# Side-chain replacements in an antibody Fv against a SiaC family protein

The target is a SiaC family regulatory phosphoprotein domain-containing protein from Bacteroidota, possibly a single domain of it: MSVLEIPAKEAAPYVRFDEENATLQLKGKSYDDDVVMLFTMLRSKLKAFGDKNPEKLDVNIYLKYFNTSSSKCLFDLLMELKNMEDKGTKLKIIWNFVEGDEEMGEEIEDFRDSLDMDFDIEPLAEDL

The starting binder is an antibody Fv with a heavy chain (HC) and a light chain (LC): VH: QVQLVQSGAEVKKPGSSVKVSCKASGYLSDLSFISWVRQAPGQGLEYLGYIFPYYGFANYNDKFKGRVTITADKSTSTAYMELSSLRSEDTAVYYCARGDVPEGPFDFDVWGQGTMVTVSS VL: DVVMTQSPLSLPVTLGQPASISCRSSQSIMSLFGSYKIYWFQQRPGQSPRRLIYKVSNRASGVPDRFSGSGSGTDFTLKISRVEAEDVGVYYCMQRHGKYFTFGQGTKLEIK

Predicted starting complex, target first:
Amino acid sequence: MSVLEIPAKEAAPYVRFDEENATLQLKGKSYDDDVVMLFTMLRSKLKAFGDKNPEKLDVNIYLKYFNTSSSKCLFDLLMELKNMEDKGTKLKIIWNFVEGDEEMGEEIEDFRDSLDMDFDIEPLAEDL
Amino acid sequence: QVQLVQSGAEVKKPGSSVKVSCKASGYLSDLSFISWVRQAPGQGLEYLGYIFPYYGFANYNDKFKGRVTITADKSTSTAYMELSSLRSEDTAVYYCARGDVPEGPFDFDVWGQGTMVTVSS
Amino acid sequence: DVVMTQSPLSLPVTLGQPASISCRSSQSIMSLFGSYKIYWFQQRPGQSPRRLIYKVSNRASGVPDRFSGSGSGTDFTLKISRVEAEDVGVYYCMQRHGKYFTFGQGTKLEIK
């Protein structure tokens, strides 16, 4: 199966990872206790994909809220992406936040800065 | 409460290397970052680099790139800074400092006591 | 490279009087969100540095309310409303812009 797609829940994000088209999307909220299992499975799929030395990967993250447990999972995910980029994969990462949520924007900036990554941080309208 | 305890003072000859340790006593979260800063006698503070111990990911001030190596041992909650090809101008007190992601990974809210490194012939 | 310039470098103050320390960046260090990562540290004689202020104006835990930070653009200020004997030491500003960190040269506060 070349597509991993997991519908959103109240406390867990929508996930779509399409290996054939080289796209990854996370959208929603992340604060469920079981979200760690979701991210562990996703990270395993990403590692296997990266071991094939893909040419590119386009990533979009839009989380309206995430807790501390999800922060750890997001660091794990970003490190896997960074490893893939270090091996030559061209990454395009866009991390969106709700327009006007300056605190979330600053938290996302801390992720980028602390991992020395280069990704875009862009606001989106509240209903998206 | 986290405290950072550093290894003792060292006297080194030019051209040698030094490795300073920084051990956390107390709980150190998986989201903690350890940074290294030095202070030459009578001088201000100078940033060297940091490590994210959970992954062993490190980054360095370009001024010291190639001479500094920062590592960590998660099992002992200890970070290490090694400076090679020592020169007399590397004589300084070396500090470690912590930041924690929820508050700010580089907010330096806890500092070690410092380690004096003297480089002399 | 961002240069942080402190003034004054030496600050003699009478006990109970206010003190003000300036820190100026050589270029704008504003984040995409209009914020600044400016920090103030105190180093008492013979001690390691201690964080006083983080992100321009937020007082660190256990820091007396006589300490305050402010500023924007390229100009940042640490104020002490009433200097006490225990405030003697060197004060450093620090900036973070991305992964790059730069300290000011320090301001030595003394009781005259």

Binder residues carry an HC or LC label, and all others belong to the target. Numbering is sequential along each chain.

The site is mostly helical. The HC loops cover a hydrophobic patch around Phe75, Met79 and Leu115, bordered by Lys72 and Lys82. The LC loops face an acidic stretch of Glu106, Glu109, Asp110 and Asp113, which ends at the loop residue Asp116. Every structure and binding change described here comes from a computer prediction, and none is measured.

Each round alters the parent, the best design up to that point.

## Round 1: LC K99Y

LC K99Y is expected to reduce affinity. In the parent, LC Lys99 of CDR-L3 lies against Asp116 and forms a salt bridge with it. Tyrosine trades that charge for a bulky ring, but the variant cannot be placed reliably on the target, so its contacts are unknown. The starting design remains the parent.

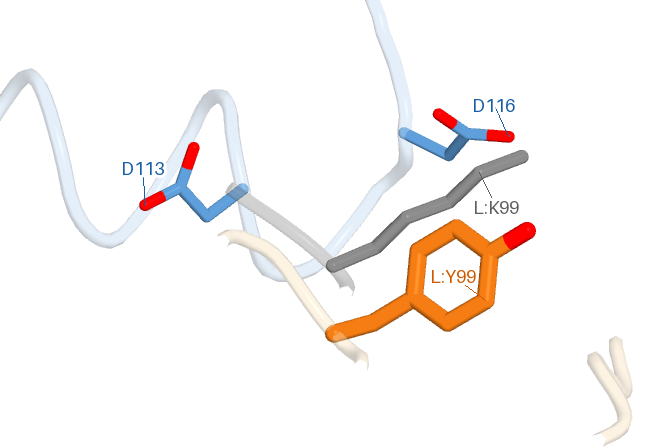
LC K99Y beside Asp113 and Asp116, with the old side chain in gray, the new one in orange and target residues in blue. Throughout, dashed lines are the polar contacts of just the one model drawn; the description keeps to bonds found in a majority of the models.

## Round 2: HC F57I + HC N59S + LC G98Y

With HC F57I + HC N59S + LC G98Y, predicted affinity decreases. In the parent's CDR-H2, HC Phe57 rests on Lys82 and Leu115 and HC Asn59 hydrogen-bonds to Asp116, while LC Gly98 only grazes Asp113. The modelled complex is too uncertain to interpret, and no single replacement can be blamed. All three are dropped.

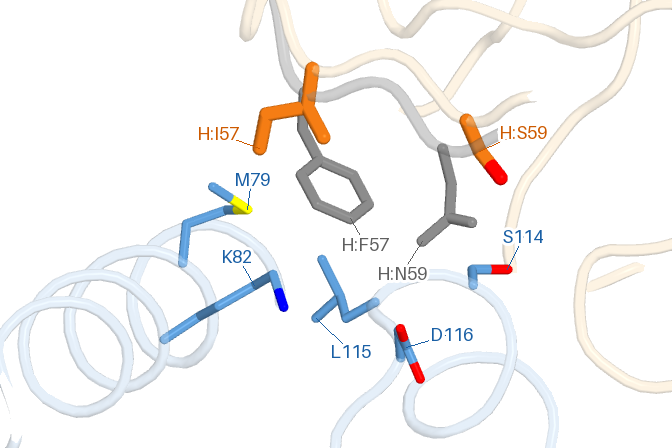
HC F57I and HC N59S near Met79, Lys82, Leu115 and Asp116.

## Round 3: HC F57T + LC S31R + LC K99Y

The combination HC F57T + LC S31R + LC K99Y lowers predicted affinity. It removes the HC Phe57 ring and the LC Lys99 charge, and puts arginine where LC Ser31 brushes Glu109. No dependable binding geometry emerges. Since LC K99Y is unfavorable alone, this says little about the other two replacements. The parent stays.

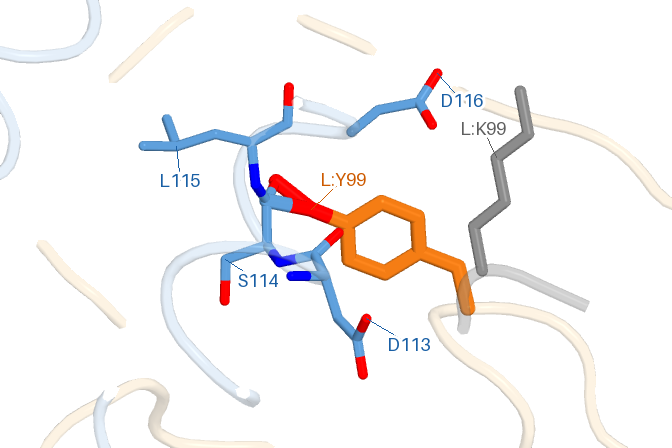
LC K99Y with Asp113, Ser114, Leu115 and Asp116.

## Round 4: HC Y55G

Predicted affinity decreases with HC Y55G. HC Tyr55, in CDR-H2, lies against Asp76 and Met79 and hydrogen-bonds to both the side chain and backbone of Asp76. Glycine has neither ring nor hydroxyl, which probably explains the loss, although the variant's placement is uncertain. The tyrosine is kept.

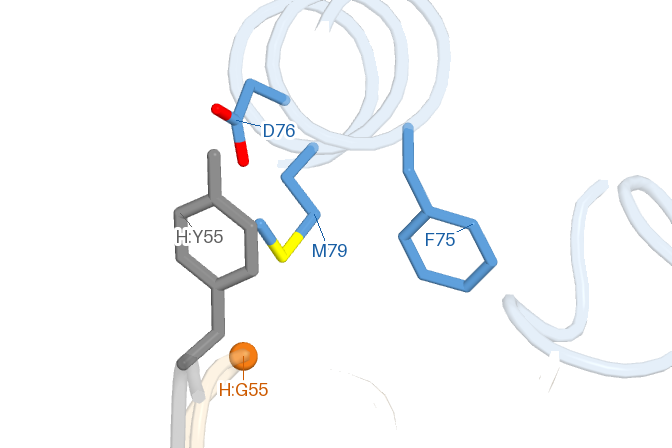
HC Y55G facing Phe75, Asp76 and Met79.

## Round 5: LC K99N

LC K99N is expected to enhance affinity greatly. The lysine's salt bridge gives way to hydrogen bonds from LC Asn99 to Asp116 and the backbone of Asp113. Elsewhere, HC Phe33 gains contact with Phe75, LC Phe33 reaches Glu102, and LC Leu32 takes over from LC Phe33 against Ile121.

A short amide may fit this spot better than a long, flexible lysine, even with an acidic neighbor. This variant becomes the parent.

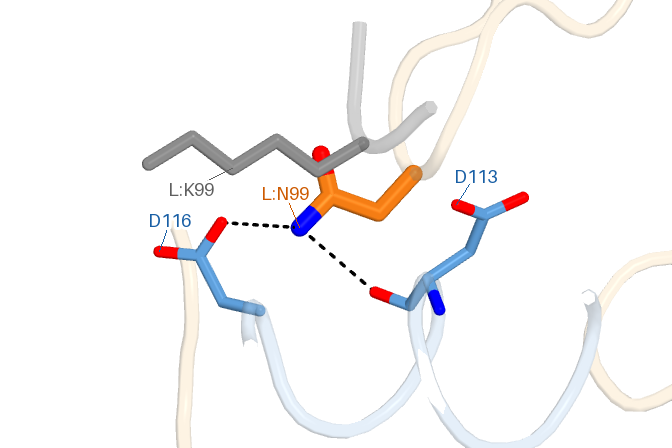
LC K99N next to Asp113 and Asp116.

## Round 6: LC G98K

Predicted affinity increases with LC G98K. Where glycine hardly reaches Asp113, LC Lys98 lies against it, although LC Asn99 loses its hydrogen bond to that residue's backbone. No new salt bridge appears, so the benefit may come from added contact and a positive charge near an acidic surface. The replacement is carried forward.

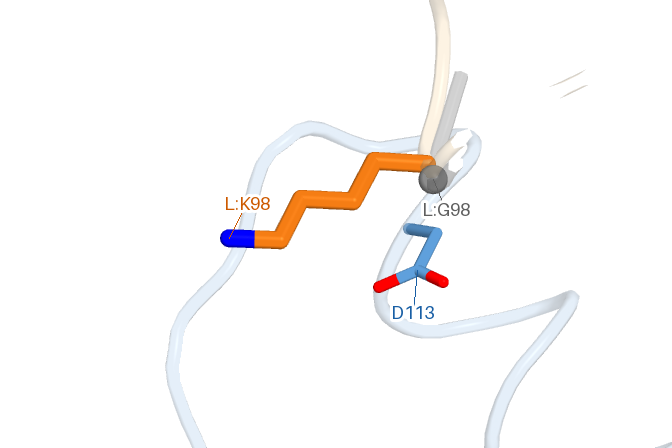
LC G98K alongside Asp113.

## Round 7: HC F57V

HC F57V is expected to reduce affinity sharply. Valine touches Met79 but gives up the ring's contacts with Lys82 and Leu115, and a new contact between HC Pro102 and Phe111 does not compensate. A short, branched side chain seems unable to span this patch, and the parent keeps phenylalanine.

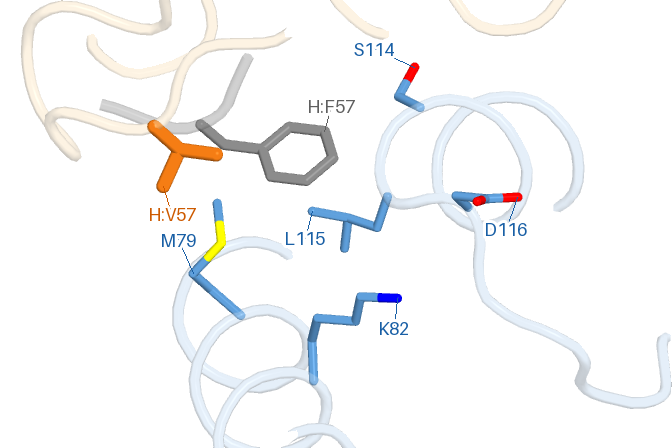
HC F57V among Met79, Lys82 and Leu115.

## Round 8: HC F57I

HC F57I, now tested alone, brings a large decrease in predicted affinity and is discarded. Like valine, isoleucine meets Met79 instead of Lys82 and Leu115, and HC Phe52 also loses contact with Phe75. Hydrophobicity alone appears insufficient here: the reach and flat face of a ring probably matter.

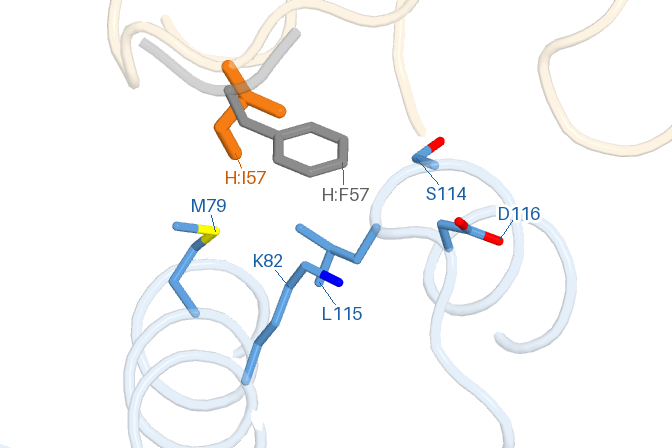
HC F57I with Met79, Lys82 and Leu115 around it.

## Round 9: LC N99R

With LC N99R, predicted affinity decreases steeply. LC Asn99 only skims Asp113 and Asp116 in the current parent, whereas arginine lies against Asp116 and forms a salt bridge. The contacts therefore do not explain the result. Taken with lysine and tyrosine, it suggests that large side chains suit this position poorly. Asparagine stays.

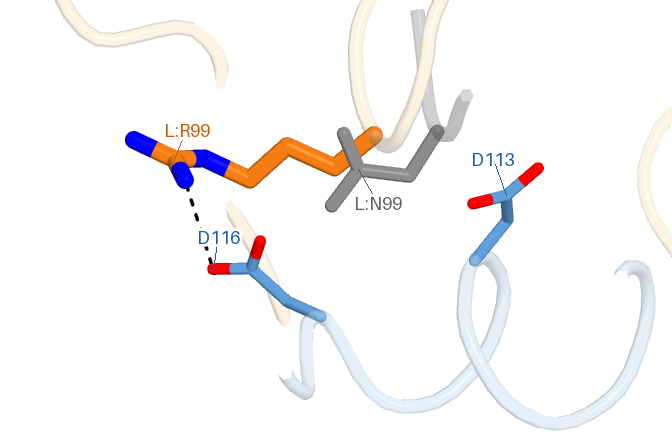
LC N99R opposite Asp113 and Asp116.

## Round 10: LC S35Y

LC S35Y is expected to reduce affinity. In CDR-L1, LC Ser35 hydrogen-bonds to Glu106, while tyrosine leans on Glu106 and bonds to Glu109 instead. Covering a carboxylate with a ring may cost more in lost hydration than the new bond returns. The parent retains serine.

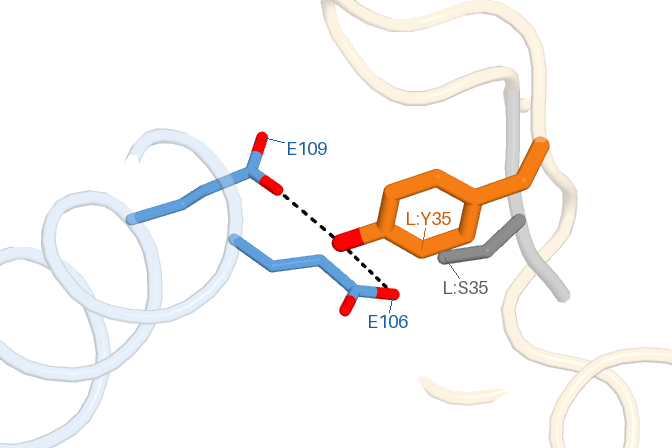
LC S35Y near Glu106 and Glu109.

## Round 11: HC L31W + LC S31D + LC K98R

Together, HC L31W + LC S31D + LC K98R decrease predicted affinity. HC Trp31 extends the leucine's contact with Phe75 to Ser71 and Lys72. LC Arg98 gains a salt bridge to Asp113 and a hydrogen bond to the Met117 backbone, but presses against the similarly charged Arg112. LC Asp31 puts a negative charge beside Glu106 and Glu109.

Meanwhile, LC Ser35 loses its bond to Glu106, LC Lys37 its salt bridge to Asp110, and HC Asp30 its packing against Lys72. Charge repulsion plausibly outweighs the gains, though the three effects cannot be separated. None is kept.

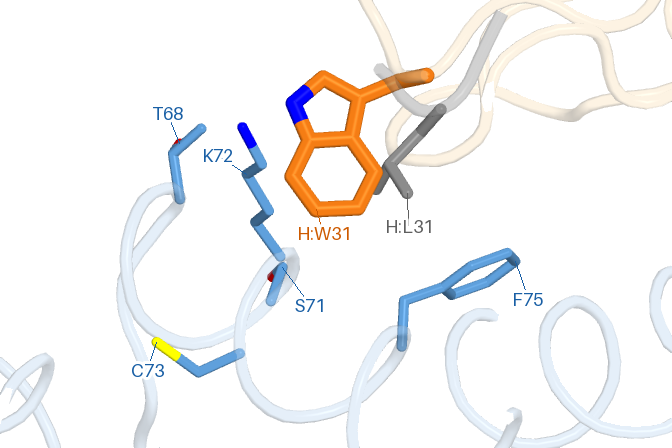
HC L31W beside Thr68, Ser71, Lys72 and Phe75.

## Round 12: HC D30S + HC F52Y + HC V101L

HC D30S + HC F52Y + HC V101L is expected to reduce affinity. HC Ser30 still touches Lys72 but cannot form the aspartate's salt bridge. HC Tyr52 keeps Phe75 and loses Ser114. In CDR-H3, HC Leu101 keeps Phe111 but exchanges Asp110 and Ser114 for Phe75. Any of these losses could contribute, and the parent is unchanged.

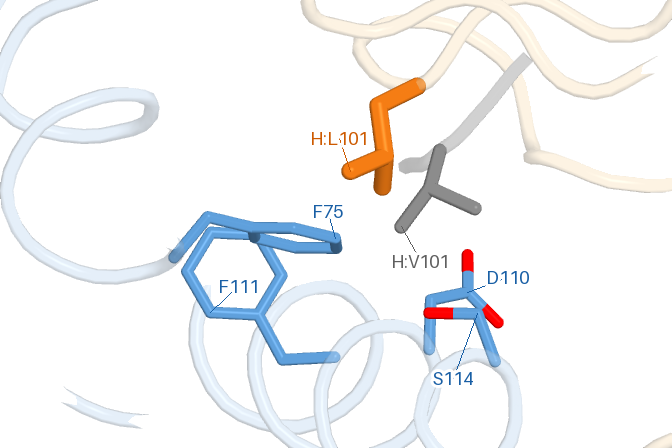
HC V101L among Phe75, Asp110, Phe111 and Ser114.

## Round 13: HC L31M

Predicted affinity falls with HC L31M, in CDR-H1. Methionine preserves the leucine's contact with Phe75 and adds Lys72, so the contacts offer no clear explanation. Its more flexible chain may be costlier to hold in place. Leucine remains.

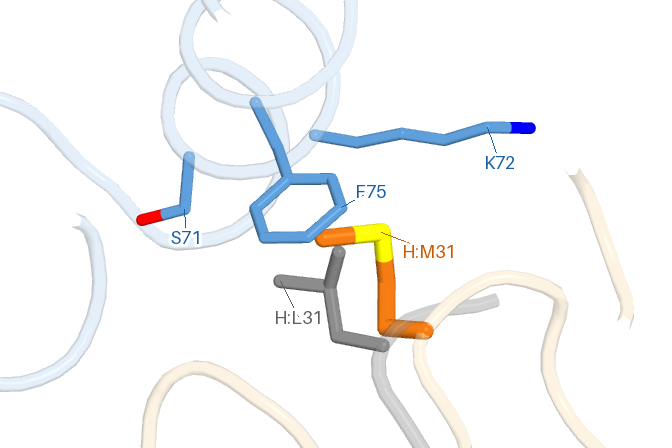
HC L31M next to Ser71, Lys72 and Phe75.

## Round 14: HC F57K

A large reduction in affinity is expected from HC F57K. Lysine forms a salt bridge with Asp86 but abandons Lys82 and Leu115. Elsewhere, LC Arg96 gains a hydrogen bond to Ser114 and LC Asn99 settles against Asp116. As with valine and isoleucine, the new contacts apparently cannot replace those of the ring, and the replacement is rejected.

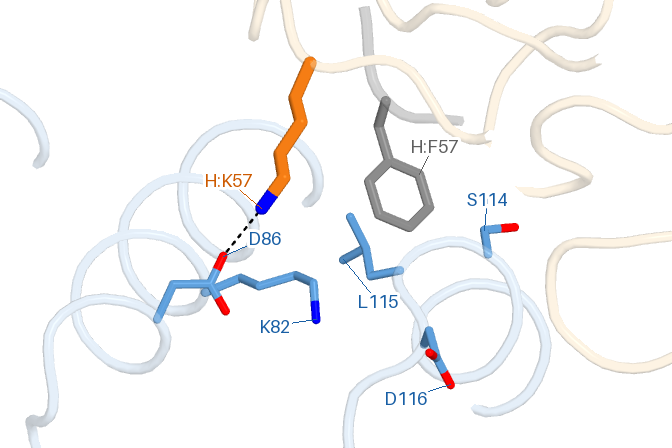
HC F57K with Lys82, Asp86 and Leu115.

## Round 15: HC F57Y + HC P102L + LC S31T

With HC F57Y + HC P102L + LC S31T, predicted affinity increases. HC Tyr57 preserves the ring contacts with Lys82 and Leu115, adds Met79, and hydrogen-bonds to the Leu115 backbone. In CDR-H3, HC Leu102 keeps the proline's contact with Glu107 and also reaches Ser71 and Phe111. LC Thr31, like serine, only brushes Glu106 and Glu109, and HC Asp30 loses its salt bridge to Lys72.

Fuller coverage of the hydrophobic patch is a plausible reason, but none of the three is tested alone. All enter the parent.

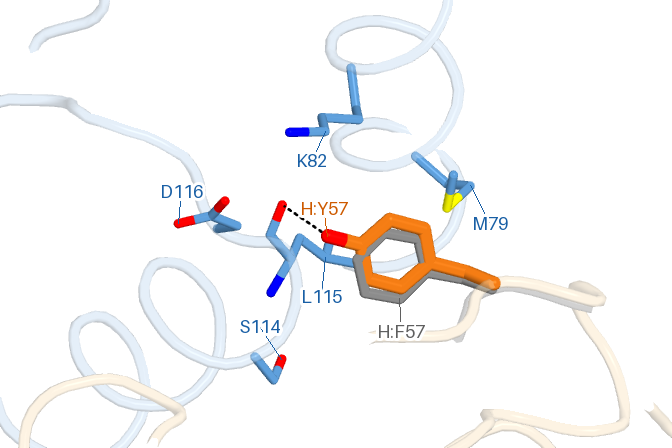
HC F57Y facing Met79, Lys82 and Leu115.

## Round 16: LC R96Y

LC R96Y is expected to reduce affinity substantially. LC Arg96, in CDR-L3, forms salt bridges with Asp110 and Asp113, whereas tyrosine makes only glancing contact with Asp113 and Ser114. LC Lys55 also loses a salt bridge to Glu106 and LC Lys98 leaves Asp113, though LC Asn99 gains contact with Asp116. A neutral ring seems a poor substitute for a positive group between two carboxylates, so arginine is retained.

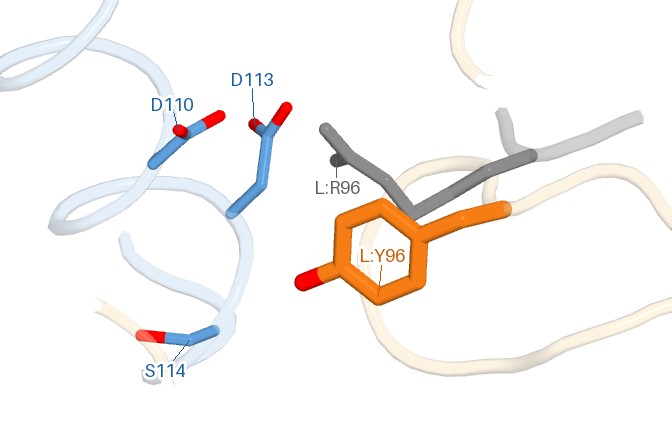
LC R96Y near Asp110, Asp113 and Ser114.

## The final design

The best design is the parent from round 15, carrying HC F57Y + HC P102L + LC S31T + LC G98K + LC K99N. Its predicted affinity is far higher than that of the starting design, and its interface is modelled with confidence.

Its sequence is: VH: QVQLVQSGAEVKKPGSSVKVSCKASGYLSDLSFISWVRQAPGQGLEYLGYIFPYYGYANYNDKFKGRVTITADKSTSTAYMELSSLRSEDTAVYYCARGDVLEGPFDFDVWGQGTMVTVSS VL: DVVMTQSPLSLPVTLGQPASISCRSSQSIMTLFGSYKIYWFQQRPGQSPRRLIYKVSNRASGVPDRFSGSGSGTDFTLKISRVEAEDVGVYYCMQRHKNYFTFGQGTKLEIK

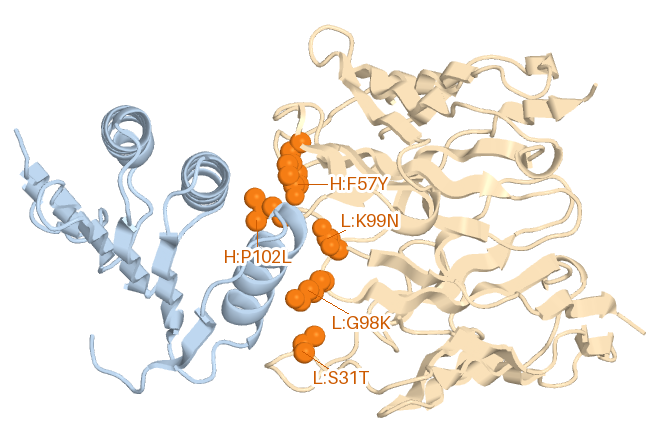
The final complex, with the target in pale blue, the binder in pale orange and side chains that differ from the start as orange spheres.

## What this target wants from a binder

Over the hydrophobic patch, the predictions favor an aromatic ring at HC 57 that spans Lys82 and Leu115, and tyrosine at HC 55 against Asp76 and Met79. HC Leu31, HC Phe52, HC Val101 and HC Leu102 cover Phe75 and Phe111, though the last three positions are varied only in combinations.

Along the acidic stretch, they favor positive charge at particular places: arginine at LC 96 between Asp110 and Asp113, and lysine at LC 98, with LC Lys37 and LC Lys55 supplying further modelled salt bridges. Compact polar side chains do best at two other positions, asparagine at LC 99 and serine at LC 35.

The predictions argue against removing the ring at HC 55 or HC 57, methionine at HC 31, tyrosine at LC 96, bulk at LC 35 or LC 99, and probably like charges near Glu106, Glu109 or Arg112. An extra salt bridge is no guarantee: HC Lys57 and LC Arg99 each make one, and both sharply lower predicted affinity.